Mutations in a nanobody against a Hymenobacter DUF7674 protein

The target is a DUF7674 domain-containing protein from Hymenobacter, possibly one domain of it.

Target sequence: MTSALVFQPDEYYPTISTKLLAAVPEFVTVFDVDDPADIYLVIGEFSRFLIASHTNPTLFQRCMDFINKSFELGGQETQDMLWVQVFESVDDHKEVLPQFASHLSPYIRTLFEAYQQACIETRNRFLKQGQ

Starting nanobody, numbered sequentially: QVQLVESGGGLVQVGGSLRLSCVVSGSDRFLLLMGWYRQAPGKRREMVADIFFLGIPRYAGSVKGRFTISRDNAKKTSYLQMNNVKPEDTGVYYCRLLQSGTYWGQGTQVTVSS

Predicted complex (target, then binder):
């Protein structure tokens, strides 16, 4: 096992738009991106769709299944993108946050909880130092 | 206004060392991924190293074993320690922050001379 990672191409990453539309065909009704190969833009829109879908348990579950699977099967580019476009975005929406966290696979949930704790500690330090 | 300020660039002899710093200001959020990219004249900007919030670094193959990235979360600073530098390390080094978007610094020049 290596202690540091060398950047490796993520062959899963360019397939994300296709996989998303197959897994969550409802997303096509809000898919307003001219270039579906721009994964950050596509998943940015999907993040808004996911948050809006939180009152539809069946749809929300399928959205979360896609996220969990993509994190598991994707490489570093995929995981980095999911952090920025999904995990950070949802962390700003407290009304969805418990539902989102409960649908994360155990390993991903552990990472997300560590992130949330780091955010809390960072915010506390910032407020104590004065803005 | 999130701002990234690089420092520490300059002239360095082949086989020498240089330490770059990038300070992030204007954010009250935890910094997810901090990194360094570089651009040589006439080439595209390429990834050099980055470091995830859990402290796990990643390196381009061309710099692994010579460069070390680290971060100080309390100071909102990332560091790139460049050891055993080579002529191909010459370029403008950009700090990158990945947090709800991509932010770049202004760049700092590193020139490796023989």
């Amino acid at each position: 096992m290596t202690s540091a990672l060398v950047f490796q191409p993520d062959e899963y990453y360019p397939t994300i738009s296709t996989k998303l539309l197959a897994a969550v065909p409802e997303f096509v009704t809000v898919f307003d991106v001219d270039d579906p190969a721009d994964i950050y833009l596509v998943i940015g829109e999907f993040s808004r769709f996911l948050i809006a879908s939180h009152t539809n348990p069946t749809l929300f579950q399928r959205c979360m299944d896609f996220i969990n699977k993509s994190f598991e099967l994707g490489g570093q580019e995929t995981q980095d993108m999911l952090w920025v476009q999904v995990f950070e975005s949802v962390d700003d929406h407290k009304e969805v946050l418990p539902q989102f966290a409960s649908h994360l696979s155990p390993y991903i949930r552990t990472l997300f909880e560590a992130y949330q704790q780091a955010c809390i500690e960072t915010r506390n330090r910032f407020l104590k130092q004065g803005q | 206004q999130v701002q990234l300020v690089e420092s520490g660039g300059g002239l360095v002899q082949v086989g020498g060392s240089l330490r770059l710093s990038c300070v992030v200001s204007g954010s009250d959020r935890f910094l997810l991924l901090m990194g360094w990219y570089r651009q040589a004249p006439g080439k595209r900007r390429e990834m050099v190293a980055d470091i995830f919030f859990l402290g796990i670094p990643r390196y381009a193959g061309s710099v692994k074993g010579r460069f070390t990235i680290s971060r100080d979360n309390a100071k909102k600073t990332s560091y790139l320690q460049m050891n055993n530098v080579k002529p191909e390390d010459t370029g403008v080094y950009y700090c990158r922050l990945l947090q709800s978007g991509t932010y770049w610094g202004q760049g700092t020049q590193v020139t490796v001379s023989s």

Every structure here, and every gain, loss or tie in binding, is a computational estimate rather than a measurement.

Candidate 1. With L32→K, binding to the target drops, per the model. In the starting design, this CDR1 leucine lies against the target's W83, E88 and Y115, while the lysine variant cannot be placed reliably. Despite the nearby glutamate, the cost of burying a charge beside aromatic rings probably dominates. The starting design remains the incumbent.

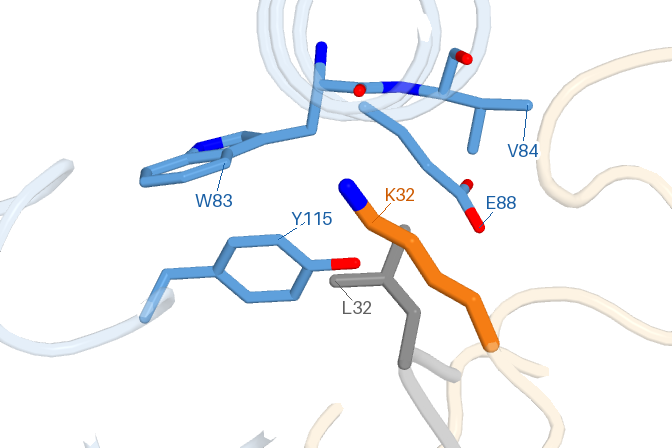
L32→K near target W83, V84, E88 and Y115, with the old side chain gray, the new one orange and target residues blue. The close-ups each come from a single predicted structure, whose polar contacts are dashed; the description keeps to bonds found in a majority of the models.

Candidate 2. The F30→V mutant shows enhanced predicted binding. The CDR1 phenylalanine spans the target's Y115, A118, C119 and T122, and valine keeps these contacts except for T122. A compact hydrophobic group seems to fit this helical surface more comfortably than a large ring. V30 is carried forward in the new incumbent.

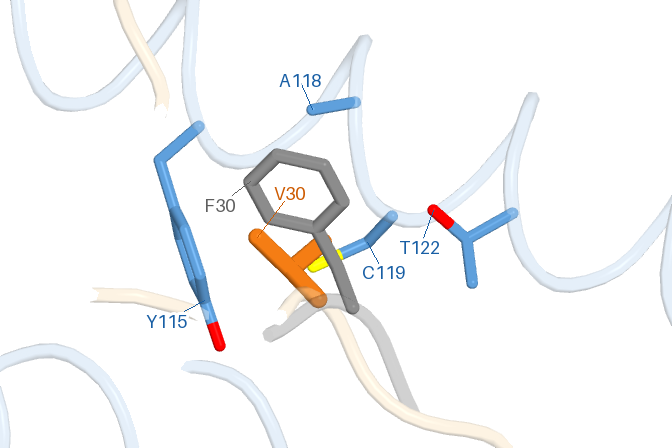
F30→V beside target Y115, A118, C119 and T122.

Candidate 3. Model output for F52→I with L98→H is impaired binding. In the incumbent, F52 in CDR2 rests on the target's W83, and L98 in CDR3 meets target D80 and V84. The variant has no dependable placement. Removing the ring or putting a more polar group beside V84 could be responsible, and neither mutation is kept.

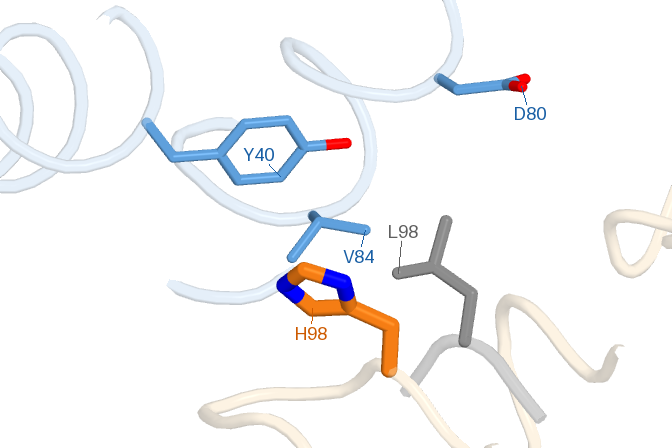
L98→H near target Y40, D80 and V84.

Candidate 4. With L32→R and G101→E, predicted binding falls sharply. Binder L32 contacts the target's W83 and Y115, whereas G101 in CDR3 only grazes target V84. The model finds no convincing complex. Arginine may repeat lysine's problem at position 32, though the added glutamate could also be unwelcome near this acidic helix.

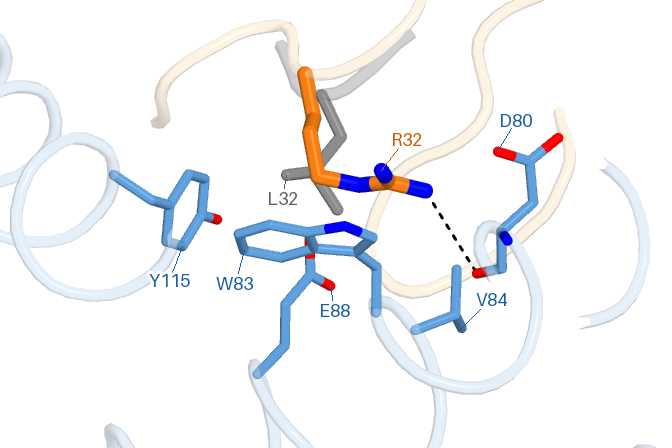
L32→R among target D80, W83, V84, E88 and Y115.

Candidate 5. The S27→R, Y59→L mutant has roughly preserved binding in the model. S27 in CDR1 has no consistent partner, but arginine forms a salt bridge with the target's E88. In CDR2, leucine retains Y59's hydrogen bonds to target L5 and F7, which need only the backbone, and also touches target A4. Binder L32 gains target V84, and binder Q99 replaces S100 in hydrogen bonding to E88. The added contacts bring no clear benefit, so the incumbent stays.

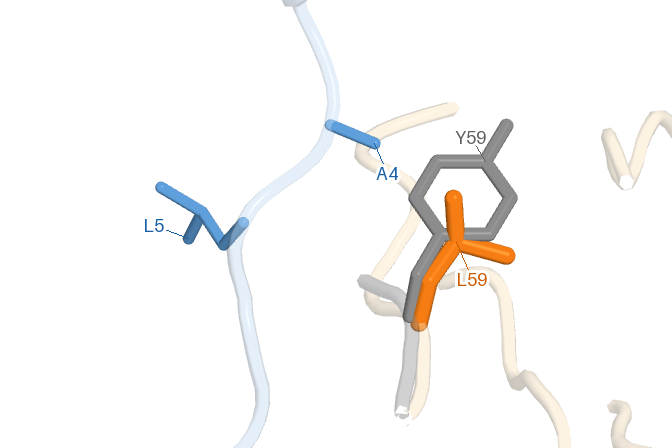
Y59→L beside target A4 and L5.

Candidate 6. Model output for F52→I with R58→T is severely impaired binding. Besides removing the binder's ring from target W83, this replaces a CDR2 arginine that lies along target Q76 and pairs with D80. No reliable arrangement emerges. Threonine is too short and uncharged to reproduce that salt bridge, which may explain why this pair fares worse than the earlier one containing F52→I.

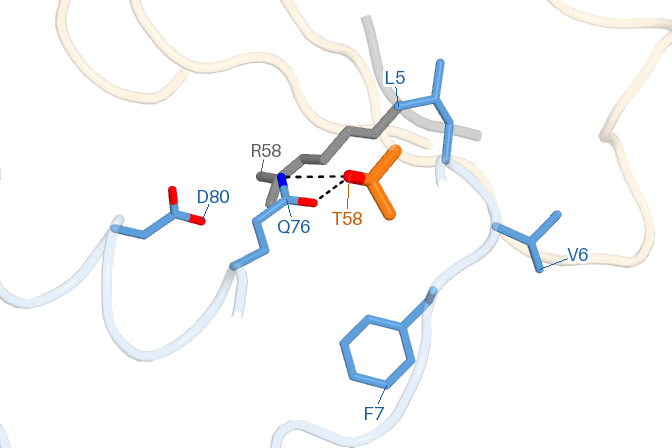
R58→T near target L5, V6, F7, Q76 and D80.

Candidate 7. With F52→Y and R58→K, binding drops steeply, per the model. These mutations retain an aromatic ring for the target's W83 and a positive charge for its D80, yet the complex becomes uncertain. Tyrosine's hydroxyl may crowd the site, or lysine may lack arginine's reach and hydrogen-bonding geometry. The pair does not distinguish these explanations.

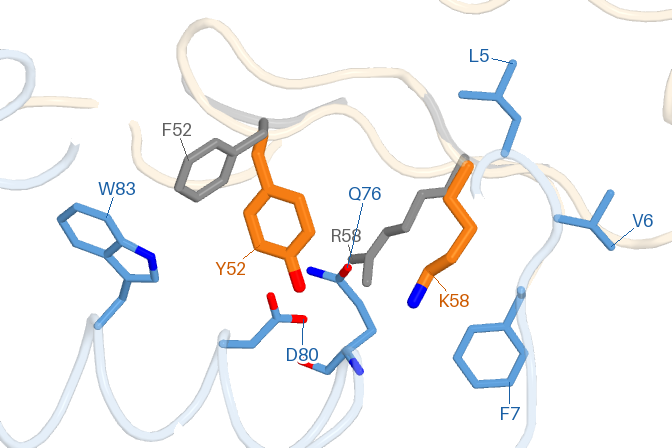
R58→K and F52→Y laid onto the earlier design's pose, with target L5, V6, F7, Q76, D80 and W83.

Candidate 8. The L32→P, L98→R mutant shows greatly diminished predicted binding. The incumbent's leucines cover target W83 and Y115 from CDR1, and target D80 and V84 from CDR3. The variant cannot be positioned with confidence. Proline may distort its loop, while arginine brings a charge against V84 that nearby D80 may not compensate.

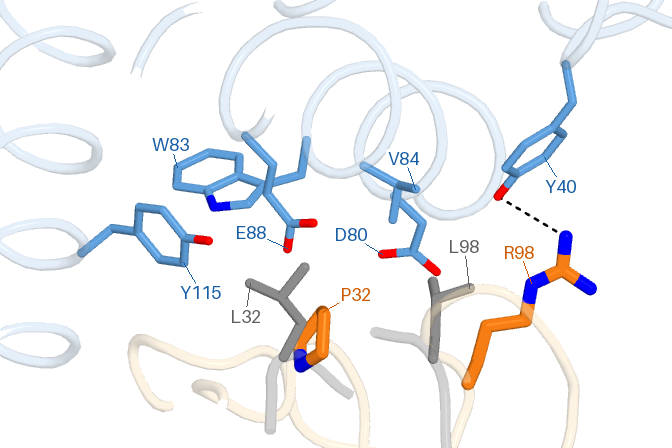
L98→R and L32→P near target Y40, D80, W83, V84, E88 and Y115.

Candidate 9. Model output for L32→M with F53→Y is much weaker binding. F53 in CDR2 nestles among the target's W83, A114, Y115 and A118, sharing the aromatic residues with binder L32. Although both mutations are conservative, no trustworthy complex results. This patch may be sensitive to shape, tolerating either the flexible methionine or the added hydroxyl poorly.

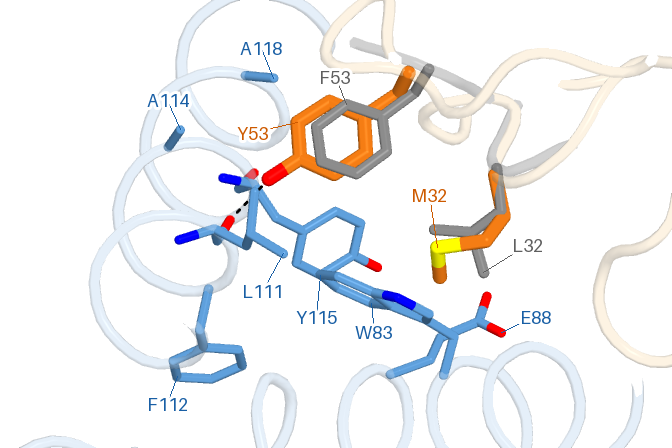
F53→Y and L32→M among target W83, E88, L111, F112, A114, Y115 and A118.

Candidate 10. With V30→F and F52→L, modelled binding drops. The first mutation restores the bulkier starting residue against target Y115, A118 and C119, and the second removes the ring beside target W83. The variant's placement is unresolved. Giving up valine probably costs something, but the starting design has a defined interface with F30, so L52 may contribute too.

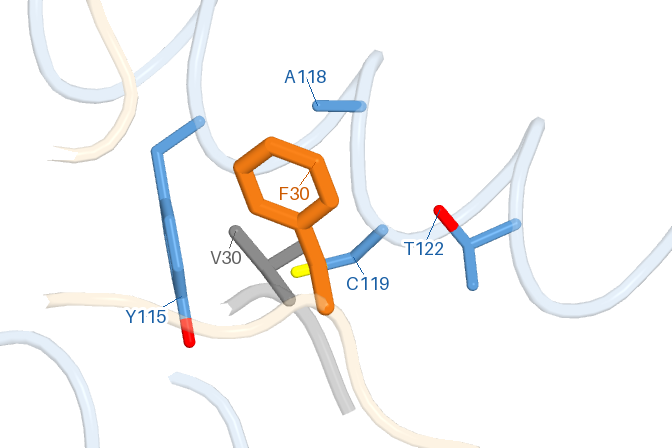
V30→F beside target Y115, A118, C119 and T122.

Candidate 11. The V30→R mutant has strongly diminished binding in the model. Valine's contacts with the target's Y115, A118 and C119 give way to an uncertain complex. A long, charged side chain seems ill suited to this largely nonpolar patch. Together with the phenylalanine comparison, this suggests that binder position 30 prefers something small and hydrophobic.

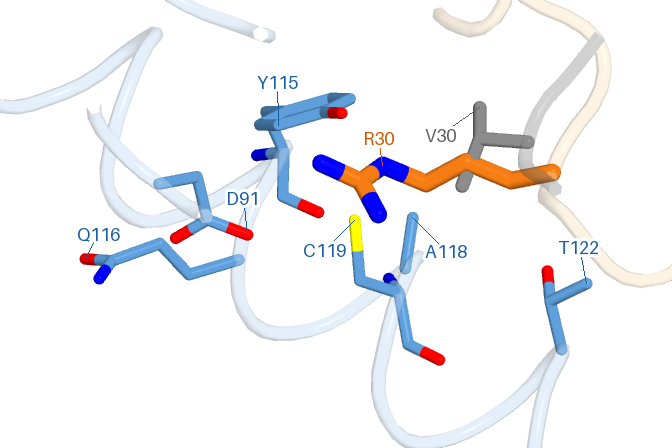
V30→R laid onto the earlier design's pose, with target D91, Y115, Q116, A118, C119 and T122.

Candidate 12. Model output for F52→N with S100→R is greatly improved binding. Binder position 52 leaves the target's W83 and hydrogen bonds to its D80. In CDR3, position 100 exchanges hydrogen bonds to target E88 for a salt bridge with D92. The nanobody also shifts: its D28 pairs with target R123, and its L32 moves off W83 toward V84 and E88. Binder M47 loses target F7, and binder F53 loses A114. Better polar matching plausibly drives the gain, though neither mutation is isolated. The ring at 52 is thus dispensable in this arrangement, and asparagine offers D80 a short hydrogen-bond donor that the earlier replacements do not. Both mutations enter the incumbent.

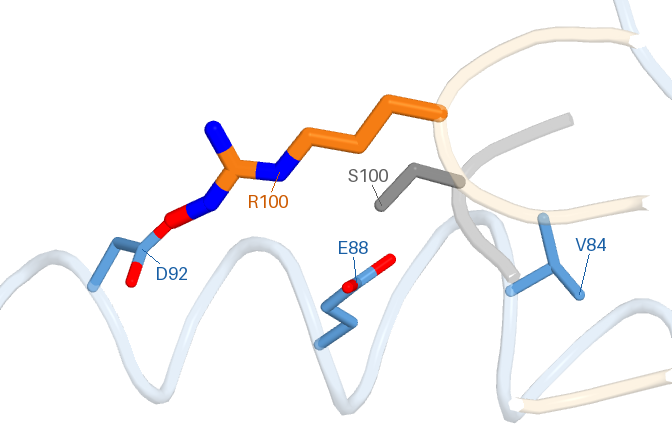
S100→R near target V84, E88 and D92.

Candidate 13. With L32→K and I56→L, binding falls heavily, per the model. Binder L32 now contacts the target's V84, E88 and Y115, while I56 in CDR2 leans on target Q76. The variant has no credible placement. Lysine is the likelier cause, given its effect alone, and the shifted interface apparently still favors a nonpolar residue there.

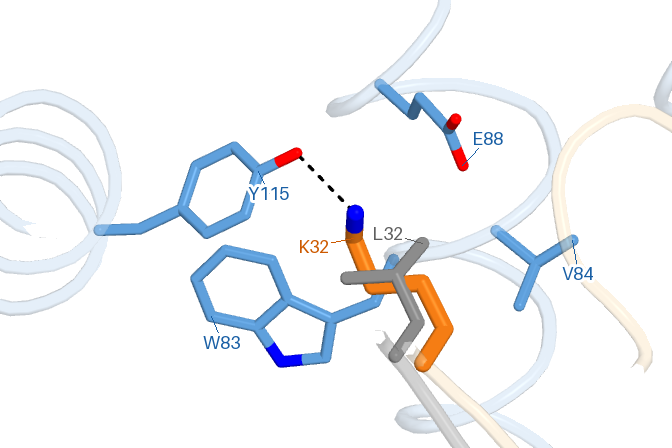
L32→K near target W83, V84, E88 and Y115.

Candidate 14. The L33→I, L98→I mutant shows enhanced predicted binding. In CDR1, position 33 keeps its contact with the target's D80 and adds V84. Binder position 98 remains against target Y40 and V84, while binder L32 loses Y115. Branching closer to the backbone may fit these side chains more snugly around V84 without changing their hydrophobic character. Their separate contributions are unknown, and both join the incumbent.

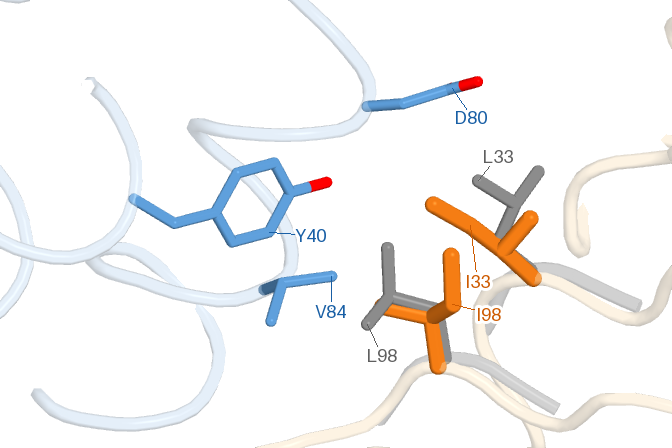
L33→I and L98→I around target Y40, D80 and V84.

Candidate 15. Model output for G55→F with I56→L is essentially unaltered binding. Neither glycine nor phenylalanine at CDR2 position 55 engages the target consistently. Binder position 56 keeps its backbone hydrogen bond to target Q76 but no longer nestles against it. Binder L32 regains target Y115, and at target E88, binder R100 adds a backbone hydrogen bond while Q99 loses close packing. These small exchanges appear to balance, and the incumbent stays. Tolerance of L56 here also points toward K32 as the problem in candidate 13.

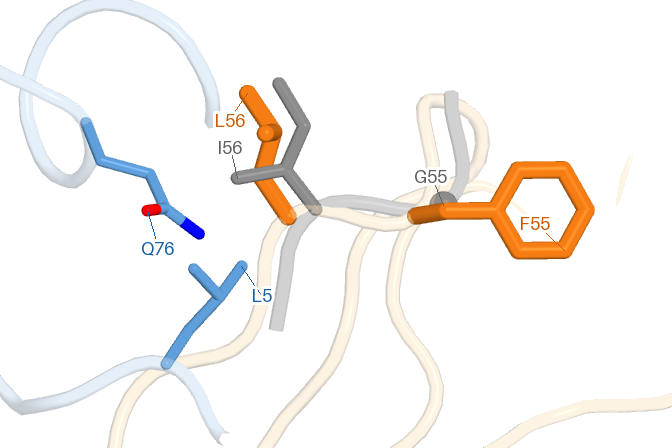
I56→L and G55→F near target L5 and Q76.

Candidate 16. With D28→L and F53→L, predicted binding drops sharply. The incumbent's D28 in CDR1 pairs with the target's R123 and touches F126, while its F53 lies against target W83 and Y115. The model cannot settle on a complex for the variant. Leucines supply neither the negative charge nor the flat aromatic face, and either loss could account for the decline.

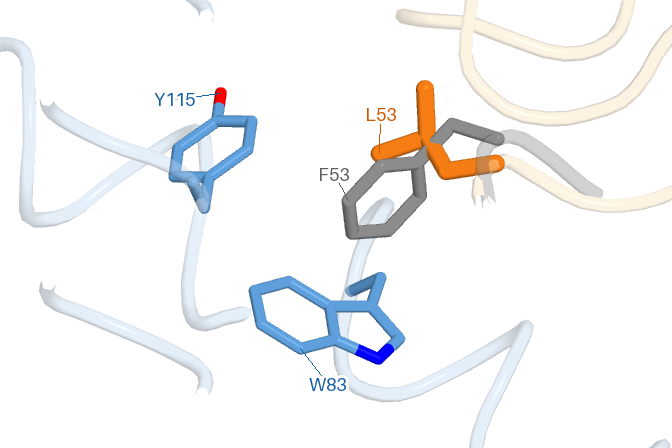
F53→L laid onto the earlier design's pose, with target W83 and Y115.

The best design overall is candidate 14, carrying F30→V, L33→I, F52→N, L98→I and S100→R. Its interface is modelled with confidence, and its predicted binding is far better than the starting design's.

Final sequence: QVQLVESGGGLVQVGGSLRLSCVVSGSDRVLLIMGWYRQAPGKRREMVADINFLGIPRYAGSVKGRFTISRDNAKKTSYLQMNNVKPEDTGVYYCRLIQRGTYWGQGTQVTVSS

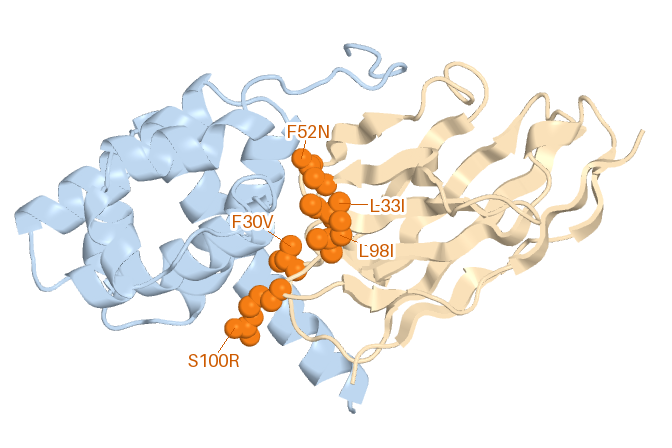
The final complex, with the target pale blue, the binder pale orange and side chains that differ from the start as orange spheres.

The predictions favor closely fitted hydrophobic side chains at the center of this interface. Binder V30 suits the target's Y115, A118 and C119, while binder L32, I33 and I98 gather around target V84. Binder F53 covers target W83 and Y115, although its replacements are tested only in pairs.

Around that center, the favored design matches the target's polar groups. Binder N52 hydrogen bonds to target D80, and binder R29, Q99 and R100 engage the acidic patch at target E88 and D92. Binder D28 supplies a negative charge for target R123. The backbone of binder I56 bonds to target Q76, and binder R58 lies against target Q76 and F7.

The clearest things to avoid, by these predictions, are positive charge at binder positions 30 and 32 and a bulky ring at 30. Paired results also urge caution with histidine or arginine at 98 and with replacing D28, F53 or R58. Binder positions 27, 55, 56 and 59 appear more permissive, but the mutations tried there offer no clear predicted gain.